Engineer: What surface does this minibinder cover on its target, a DNA-packaging protein from Streptomyces?

Target sequence: MQQPRPQEGGVWQWPWITDHRISAARFRGIDLARIVVAADPAGGESAVGDETGIVAVARDRAGHLYVLDDRSGNRGADAWGREACLLAIELRADAITVESNYGGDMSKQVLRQAWQELQREQRTEGLPMPAVLSVTAKHGKRLRAEPIAQLYEQGRVHHVGAWPELEQQMVTWVAGMDSPDRMDAAVHGLTQLAVAGSSGTGGTPYQDGRLSGCR

Starting binder: MTDEEFERREADLLAQIESYDRRLAAAEASPDRSPENEAYELRLYERIPSLQRRLLALYALRRQQRR

A model of the two together, with the target as the first chain:
């Protein structure tokens, strides 16, 4: 597949992704400290037919970050929670991060309902529900992609395998455009991991909001 | 799961991923741009992530067992 050309003023460049990509075989030796599933049901202005961002990310004990899976797709209002929960079960994720909606904890309710349904179906494999962490966007501030893209440039973020739809969104995005669904989920998840990994040093890659429920 | 079972499952999944990678590379290098070949390329593209997901799930299970 040909790579799309980045737009002038674009935030990501292809080499920042392709030069630091690792194979699943190379991932074999990596000792993960934390795995997070990030879901962004509002990122695509969620309506019937729009994509919901669902991206699995991880941090190793050295502080490097990994993109493990992109499960984004066109999903109904209730189906995104089930898919996020299934991905978390599959990867034994420590947390699911979601953007808060204007209705307070509605996204958390969707995830709780989906988890309860999976429990009734005996599909949670005995796992406790992962912590649900909210990313606070209701103050009119959005998480910035630029600090995360800088981590890619520095070689600190590794895509495990190829995720063409997510990668295309990243390299074609220009600051000031609406955030694409898959990219936004990845940015939220990677931000969660970067902030938690640097909690002793302070600072966050996004504007001044606190991560809800993050440790 | 025993170490032997884990290693067998891991080796099988890695071999399948490598095989699909080779088939995809060959299909992409082909001058055949018919809709049939494009559909074949798409199926290969979709298969590789499916196998990788199974491999990562196997690693997650192994990681949990060692806690």
């Amino acid at each position: 597949m040909q790579q799309p050309r980045p737009q002038e003023g674009g935030v990501w460049q292809w080499p920042w992704i392709t030069d630091h990509r690792i194979s699943a075989a190379r991932f074999r030796g990596i000792d993960l400290a934390r795995i997070v599933v990030a879901a962004d049901p509002a990122g695509g202005e969620s309506a019937v037919g729009d994509e919901t961002g669902i991206v699995a990310v991880a941090r190793d004990r050295a502080g490097h970050l990994y993109v493990l899976d992109d499960r984004s797709g066109n999903r109904g209002a209730d189906a995104w929670g089930r898919e996020a929960c299934l991905l978390a079960i599959e990867l034994r994720a420590d947390a699911i991060t979601v953007e808060s909606n204007y209705g307070g904890d509605m996204s958390k309710q969707v995830l709780r309902q989906a988890w309860q349904e999976l429990q009734r179906e005996q599909r949670t494999e005995g796992l406790p529900m992962p912590a649900v962490l909210s990313v606070t966007a209701k103050h009119g501030k959005r998480l910035r992609a630029e600090p995360i893209a800088q981590l890619y440039e520095q070689g600190r973020v590794h895509h495990v395998g190829a995720w063409p739809e997510l990668e295309q969104q990243m390299v074609t995005w220009v600051a000031g455009m609406d955030s694409p669904d898959r990219m936004d989920a990845a940015v939220h998840g990677l931000t969660q991991l970067a902030v938690a990994g640097s909690s002793g040093t302070g600072g966050t890659p996004y504007q001044d909001g606190r991560l809800s429920g993050c440790r | 799961m025993t170490d032997e079972e884990f290693e067998r499952r891991e080796a099988d999944l890695l071999a399948q991923i490598e095989s699909y990678d080779r088939r995809l590379a060959a299909a992409e290098a082909s001058p055949d741009r018919s809709p049939e070949n494009e559909a074949y390329e798409l199926r290969l593209y979709e298969r590789i992530p499916s196998l990788q997901r199974r491999l990562l799930a196997l690693y997650a299970l192994r990681r949990q067992q060692r806690r």

Analyst: It covers a patch of helices, strands and loops where hydrophobic side chains lie among charged ones and exposed backbone. The binder's second helix makes most of the contact, with help from the first. All the structures and outcomes here are computed predictions, plausible but unconfirmed by measurement.

Engineer: My claim is that Leu55Tyr, in the second helix, makes a better binder than the start. Agree or disagree?

Analyst: Agree, it is predicted to bind better. Leucine rests against target Ala24, while tyrosine also reaches target Arg28. Binder Tyr59 leaves that arginine and hydrogen bonds to the target backbone at Ile30 and Leu32. The gain may reflect both the ring's reach and this rearrangement. This design becomes the baseline, the best so far, on which further replacements are made.

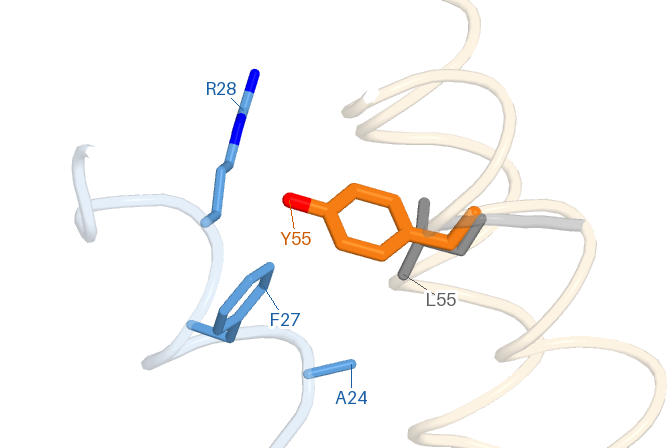
Leu55Tyr beside target Ala24, Phe27 and Arg28, with the old side chain gray, the new one orange and target residues blue. Here and below, any dashes link polar atoms that lie close in one sampled model; the discussion ignores those that don't recur across predictions.

Engineer: How does Glu7Ala with Arg53Met compare with the baseline in affinity?

Analyst: It matches closely in the prediction, so the baseline stays. Binder Glu7 only grazes target Arg28, leaving little to lose. Binder Arg53 forms a salt bridge with target Asp69 and a hydrogen bond to the Asp70 backbone, but sits near the target's positive Arg71. Methionine instead lies against target Asp69, Leu87, Glu90 and Leu91, which may offset the lost polar bonds.

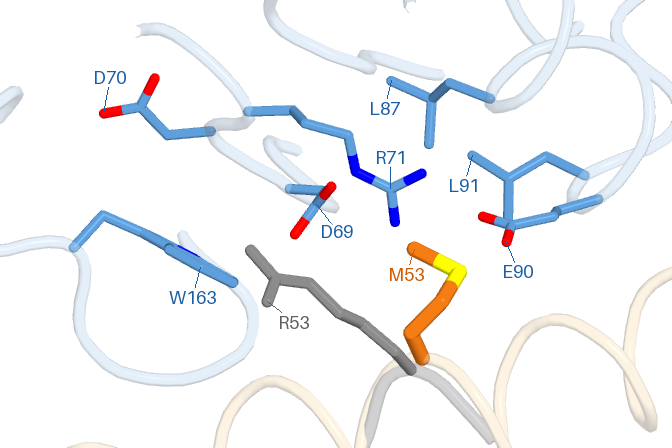
Arg53Met among target Asp69, Arg71, Leu87, Glu90 and Leu91.

Engineer: Which direction does binding move with Leu61Phe and Arg63Tyr?

Analyst: Nowhere; predicted binding stays flat, and neither is kept. Either residue at binder position 61 only brushes target Arg92. At position 63, tyrosine trades arginine's salt bridge with target Asp94 for a hydrogen bond and spreads along target Leu32 through Ile35, apparently an even exchange.

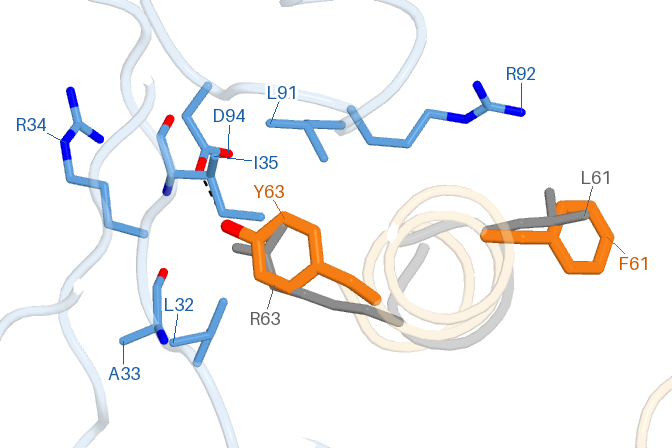
Arg63Tyr and Leu61Phe with target Leu32 through Ile35, Arg92 and Asp94.

Engineer: Would Leu14Trp with Tyr55Gln be preferred over the baseline?

Analyst: No, the baseline is expected to bind better. Binder Leu14, in the first helix, joins Tyr55 in covering target Ala24 and Arg28. Tryptophan loses the alanine and glutamine loses the arginine, though each gains a hydrogen bond to the target backbone. Binder Tyr59 also lets go of target Phe27 and Ile30. Poorer packing may outweigh the new bonds, but neither replacement can be blamed alone.

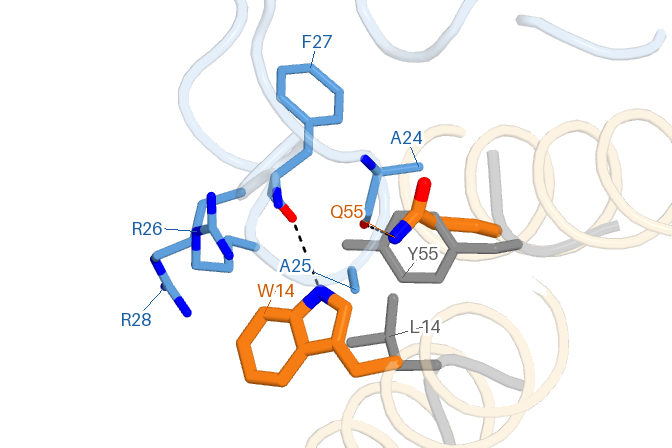
Leu14Trp and Tyr55Gln beside target Ala24 through Arg28.

Engineer: Does Leu14Ile reduce the binder's affinity?

Analyst: No, modelled affinity seems steady. Isoleucine touches target Ala24, Ala25 and Arg28 just as leucine does, suggesting that either medium-sized hydrophobic side chain fits against this target helix. The baseline keeps leucine.

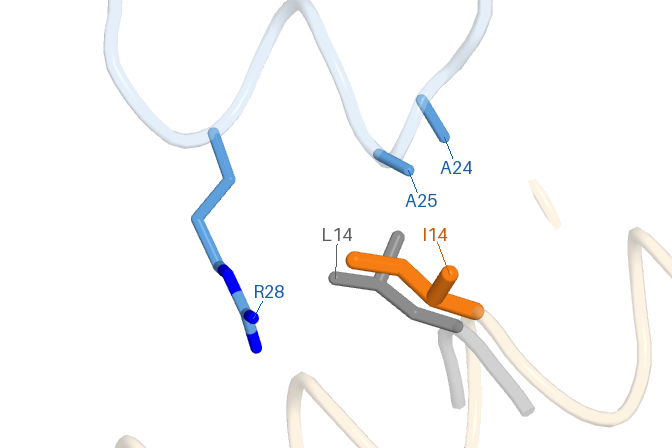
Leu14Ile with target Ala24, Ala25 and Arg28.

Engineer: Tell me whether Leu61Glu affects binding.

Analyst: It doesn't appear to in the prediction, and it is not adopted. Glutamate could in principle pair with target Arg92, but like leucine it hardly reaches that residue. An opposite charge nearby does not guarantee a salt bridge.

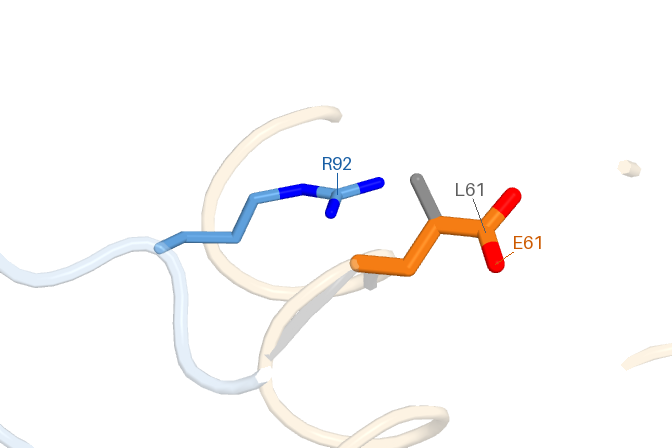
Leu61Glu near target Arg92.

Engineer: Suppose I claim that Arg63Tyr alone beats the baseline. Do you agree?

Analyst: I disagree; computed binding is about equal. Arginine hydrogen bonds to the target backbone at Leu32 and Ala33, and tyrosine does so at Ala33 and Ile35. Both engage target Asp94, and the ring's broader packing may make up for the missing charge. Arginine stays.

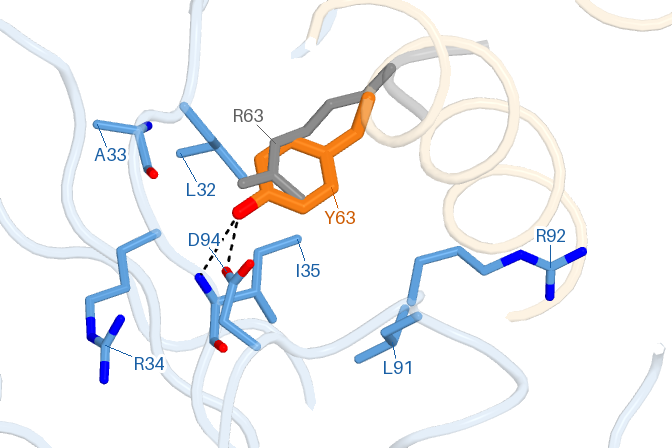
Arg63Tyr alongside target Leu32, Ala33, Arg34, Ile35 and Asp94.

Engineer: I would like to know how Ala57Asn compares with the baseline.

Analyst: Their predicted affinities are close. Binder Ala57 skims target Glu90, and asparagine adds a hydrogen bond to that residue's backbone. Such a bond may only repay the cost of taking polar groups out of water. Alanine remains.

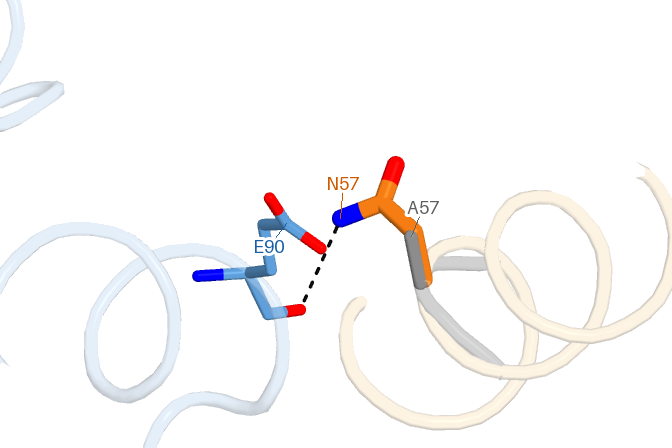
Ala57Asn next to target Glu90.

Engineer: Which way does binding move with Pro49Gln and Leu61Val?

Analyst: Upward, according to the prediction. Their own contacts hardly change: position 49 still lies against target Trp163, and position 61 still grazes target Arg92. However, binder Tyr45 gains packing and a backbone hydrogen bond with target Ala162, and binder Glu10 settles against target Arg28. Proline lacks the amide hydrogen used in helical bonding, so replacing it may let the second helix sit better, although no design isolates that effect. Both replacements join Tyr55 in the new baseline.

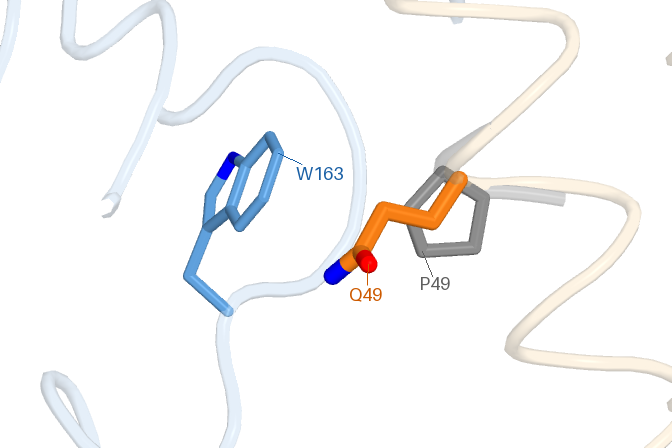
Pro49Gln beside target Trp163.

Engineer: Would Glu38Asn be preferred over this baseline for engaging the target?

Analyst: No; neither is predicted to bind better. Position 38, early in the binder's second helix, makes no lasting target contact with either side chain, which probably explains the tie. The baseline holds.

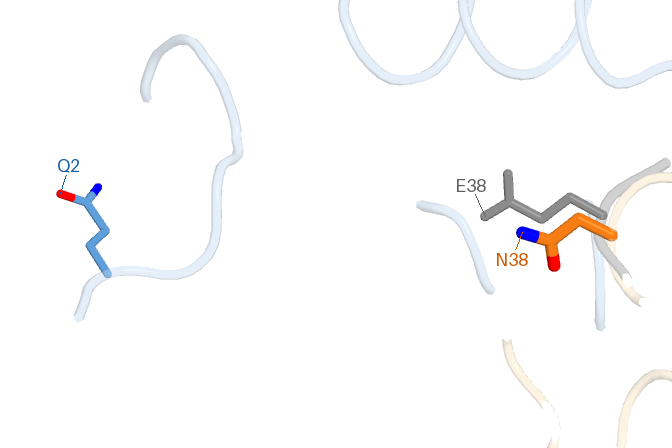
Glu38Asn shown with target Gln2.

Engineer: Does Glu41Ala lower affinity?

Analyst: No, computed affinity seems unchanged. Binder Glu41 has only a glancing contact with target Met1 and alanine has no steady one, so little appears to be at stake. The replacement is left out.

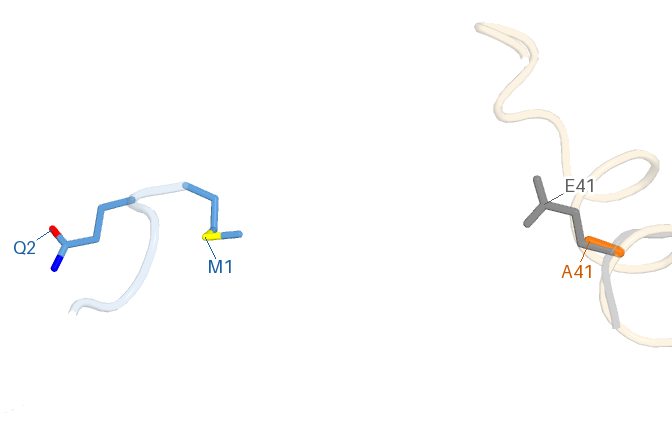
Glu41Ala with target Met1 and Gln2.

Engineer: Tell me whether Glu41Leu with Tyr45Phe changes binding.

Analyst: It doesn't appear to in the model. Binder Leu41 finds no stable partner. Phenylalanine at 45 loses tyrosine's contact with target Met1 and its hydrogen bond to the Ala162 backbone, yet still lies on target Ala162 and Pro164. The ring may therefore matter more than the hydroxyl. Neither replacement carries forward.

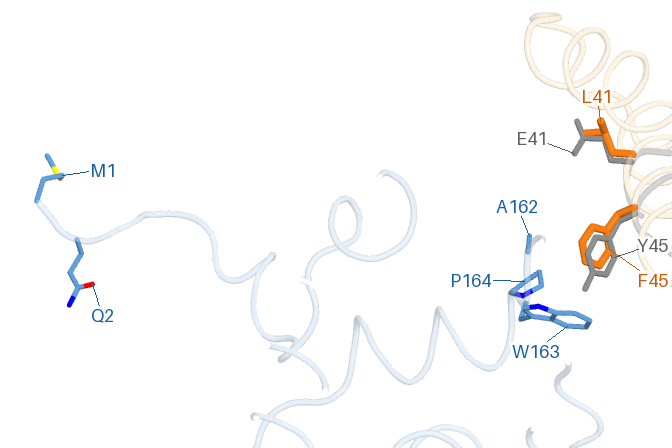
Tyr45Phe and Glu41Leu with target Met1, Ala162, Trp163 and Pro164.

Engineer: Take the claim that Gln52Phe with Arg53His improves on the baseline. Agree or disagree?

Analyst: Disagree; it is predicted to bind worse. Phenylalanine touches target Ala24, Val160 and Trp163 but gives up glutamine's hydrogen bond to the Val160 backbone. Histidine, shorter than arginine and mostly neutral, has a hydrogen bond to target Asp69 in place of the salt bridge and misses the Asp70 backbone. Either replacement could account for the decline.

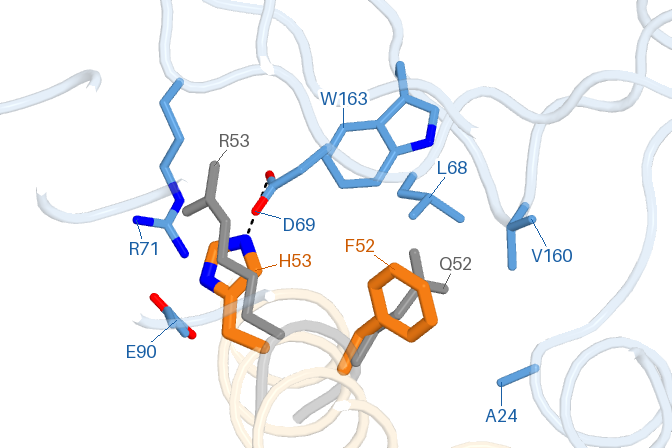
Arg53His and Gln52Phe among target Ala24, Asp69, Arg71, Val160 and Trp163.

Engineer: How does the design with Leu14Glu and Arg53Val measure up?

Analyst: It falls far short of the baseline in predicted affinity. The model cannot place it reliably on the target, so its new contacts are unknown. Glutamate would bring charge to where leucine covers target Ala24 and Ala25. Valine is short, unfavorable in helices and unable to form a salt bridge with target Asp69. Both are plausible causes.

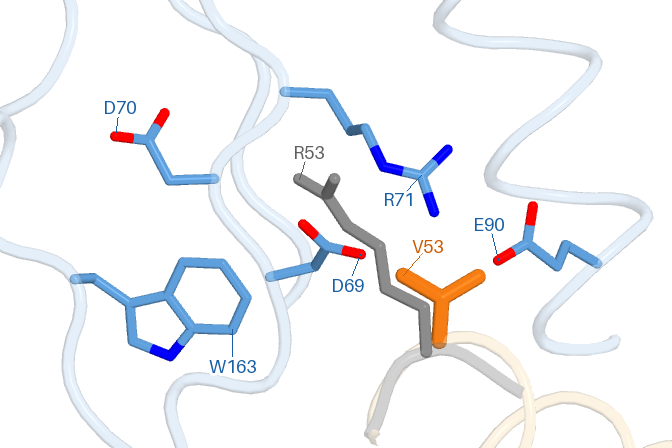
Arg53Val, with the variant laid onto the baseline's pose, near target Asp69, Asp70 and Arg71.

Engineer: In which direction do Leu24Val and Gln52Asn take binding?

Analyst: Downward in the prediction, so both are dropped. In the binder's first helix, valine loses only Leu24's faint contact with target Met1. Asparagine, one carbon shorter than glutamine, touches target Ala24 but loses the packing and backbone hydrogen bond at target Val160. Binder Tyr45 also loses its bond to target Ala162 and its contact with Pro164. The shorter reach at 52 seems the likelier cause, though it is not isolated.

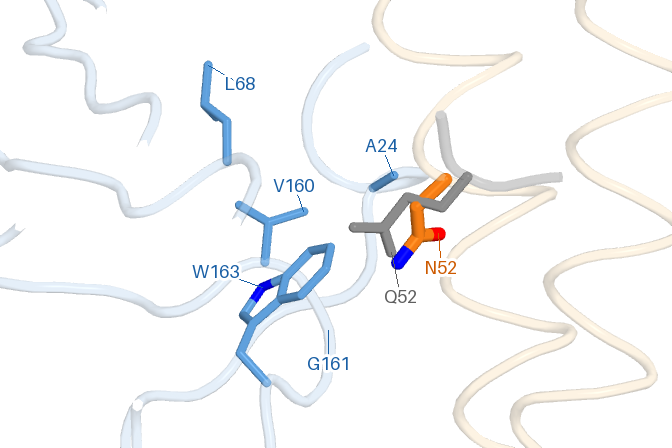
Gln52Asn among target Ala24, Leu68, Val160, Gly161 and Trp163.

Engineer: Would Tyr45Phe with Arg53Asp be preferred over the baseline?

Analyst: No, the baseline is predicted to bind far better. The altered binder sits differently: its Phe45 meets target Arg142 and Thr191, while its Asp53 pairs with target Arg34. In the baseline's position, aspartate would face target Asp69, so repulsion is a reasonable inference. Binder Phe45 is tolerated alongside Leu41, which also points toward the aspartate without proving it responsible.

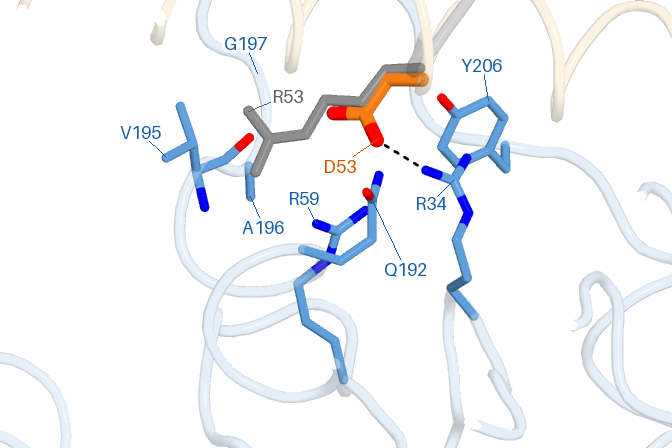
Arg53Asp, with the baseline binder laid onto the new pose, shown with target Arg34, Arg59, Gln192 and Tyr206.

Engineer: Does Leu14Tyr with Arg53His reduce affinity?

Analyst: Yes, modelled affinity seems to fall sharply, and the baseline stands. Tyrosine keeps leucine's contact with target Ala25 but loses Ala24 and Arg28. Histidine again offers only a hydrogen bond to target Asp69 where arginine makes a salt bridge. Weakening two separate parts of the interface may explain the size of the drop, though their shares are unknown.

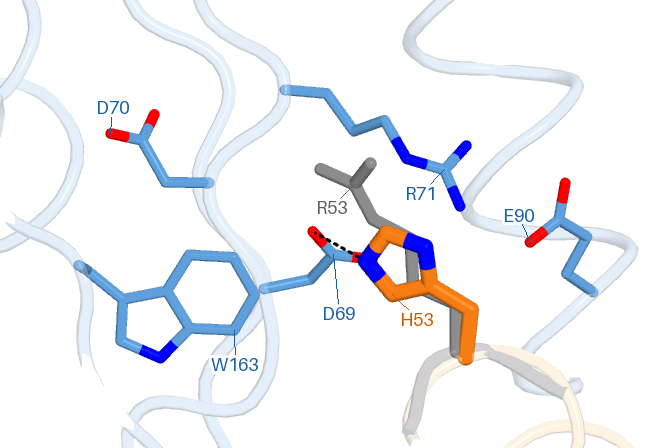
Arg53His near target Asp69, Asp70, Arg71, Glu90 and Trp163.

Engineer: Tell me whether Ala57Ser affects how the binder holds the target.

Analyst: It doesn't appear to in the prediction, so alanine stays. Like asparagine, serine turns a light touch on target Glu90 into a hydrogen bond with its backbone, perhaps gaining no more than it gives up in bonds to water.

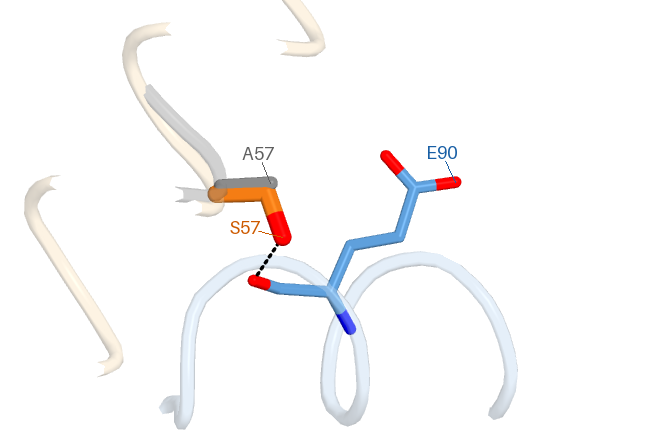
Ala57Ser next to target Glu90.

Engineer: Which design comes out best overall?

Analyst: The one carrying Pro49Gln, Leu55Tyr and Leu61Val. It is predicted to bind far better than the start, and its interface is modelled with confidence.

Final binder: MTDEEFERREADLLAQIESYDRRLAAAEASPDRSPENEAYELRLYERIQSLQRRYLALYAVRRQQRR

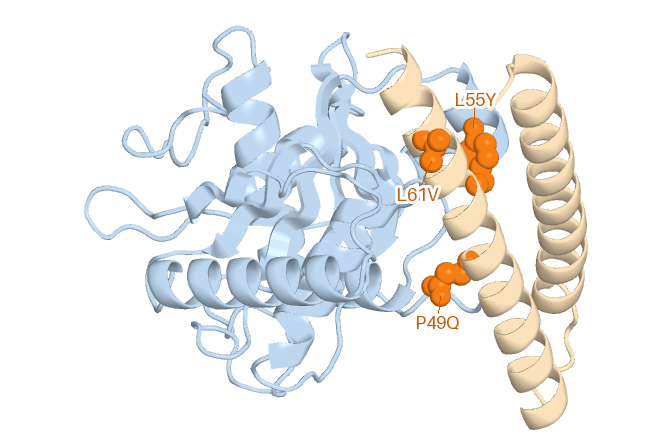
The whole final complex, with the target pale blue, the binder pale orange and the side chains from Pro49Gln, Leu55Tyr and Leu61Val as orange spheres.

Engineer: What does this target want from a binder?

Analyst: The predictions favor leucine or isoleucine at binder position 14 and tyrosine at 55, together covering target Ala24, Ala25 and Arg28. Along the target's Val160 to Pro164 stretch, they favor an aromatic ring at 45, glutamine's reach at 52, and possibly glutamine over proline at 49. Position 53 suits a long side chain, either arginine pairing with target Asp69 or methionine packing nearby, and 63 takes arginine or tyrosine against target Asp94. Binder Glu10, Leu56, Tyr59, Ala60 and Gln64 also carry the modelled interface, though no design varies them. Positions 38, 41 and 61 seem tolerant, and a hydrogen bond from 57 adds no evident benefit. With the caution that these come from paired replacements, the predictions argue against bulky rings or glutamate at 14, phenylalanine or asparagine at 52, glutamine at 55, and shorter or acidic side chains at 53.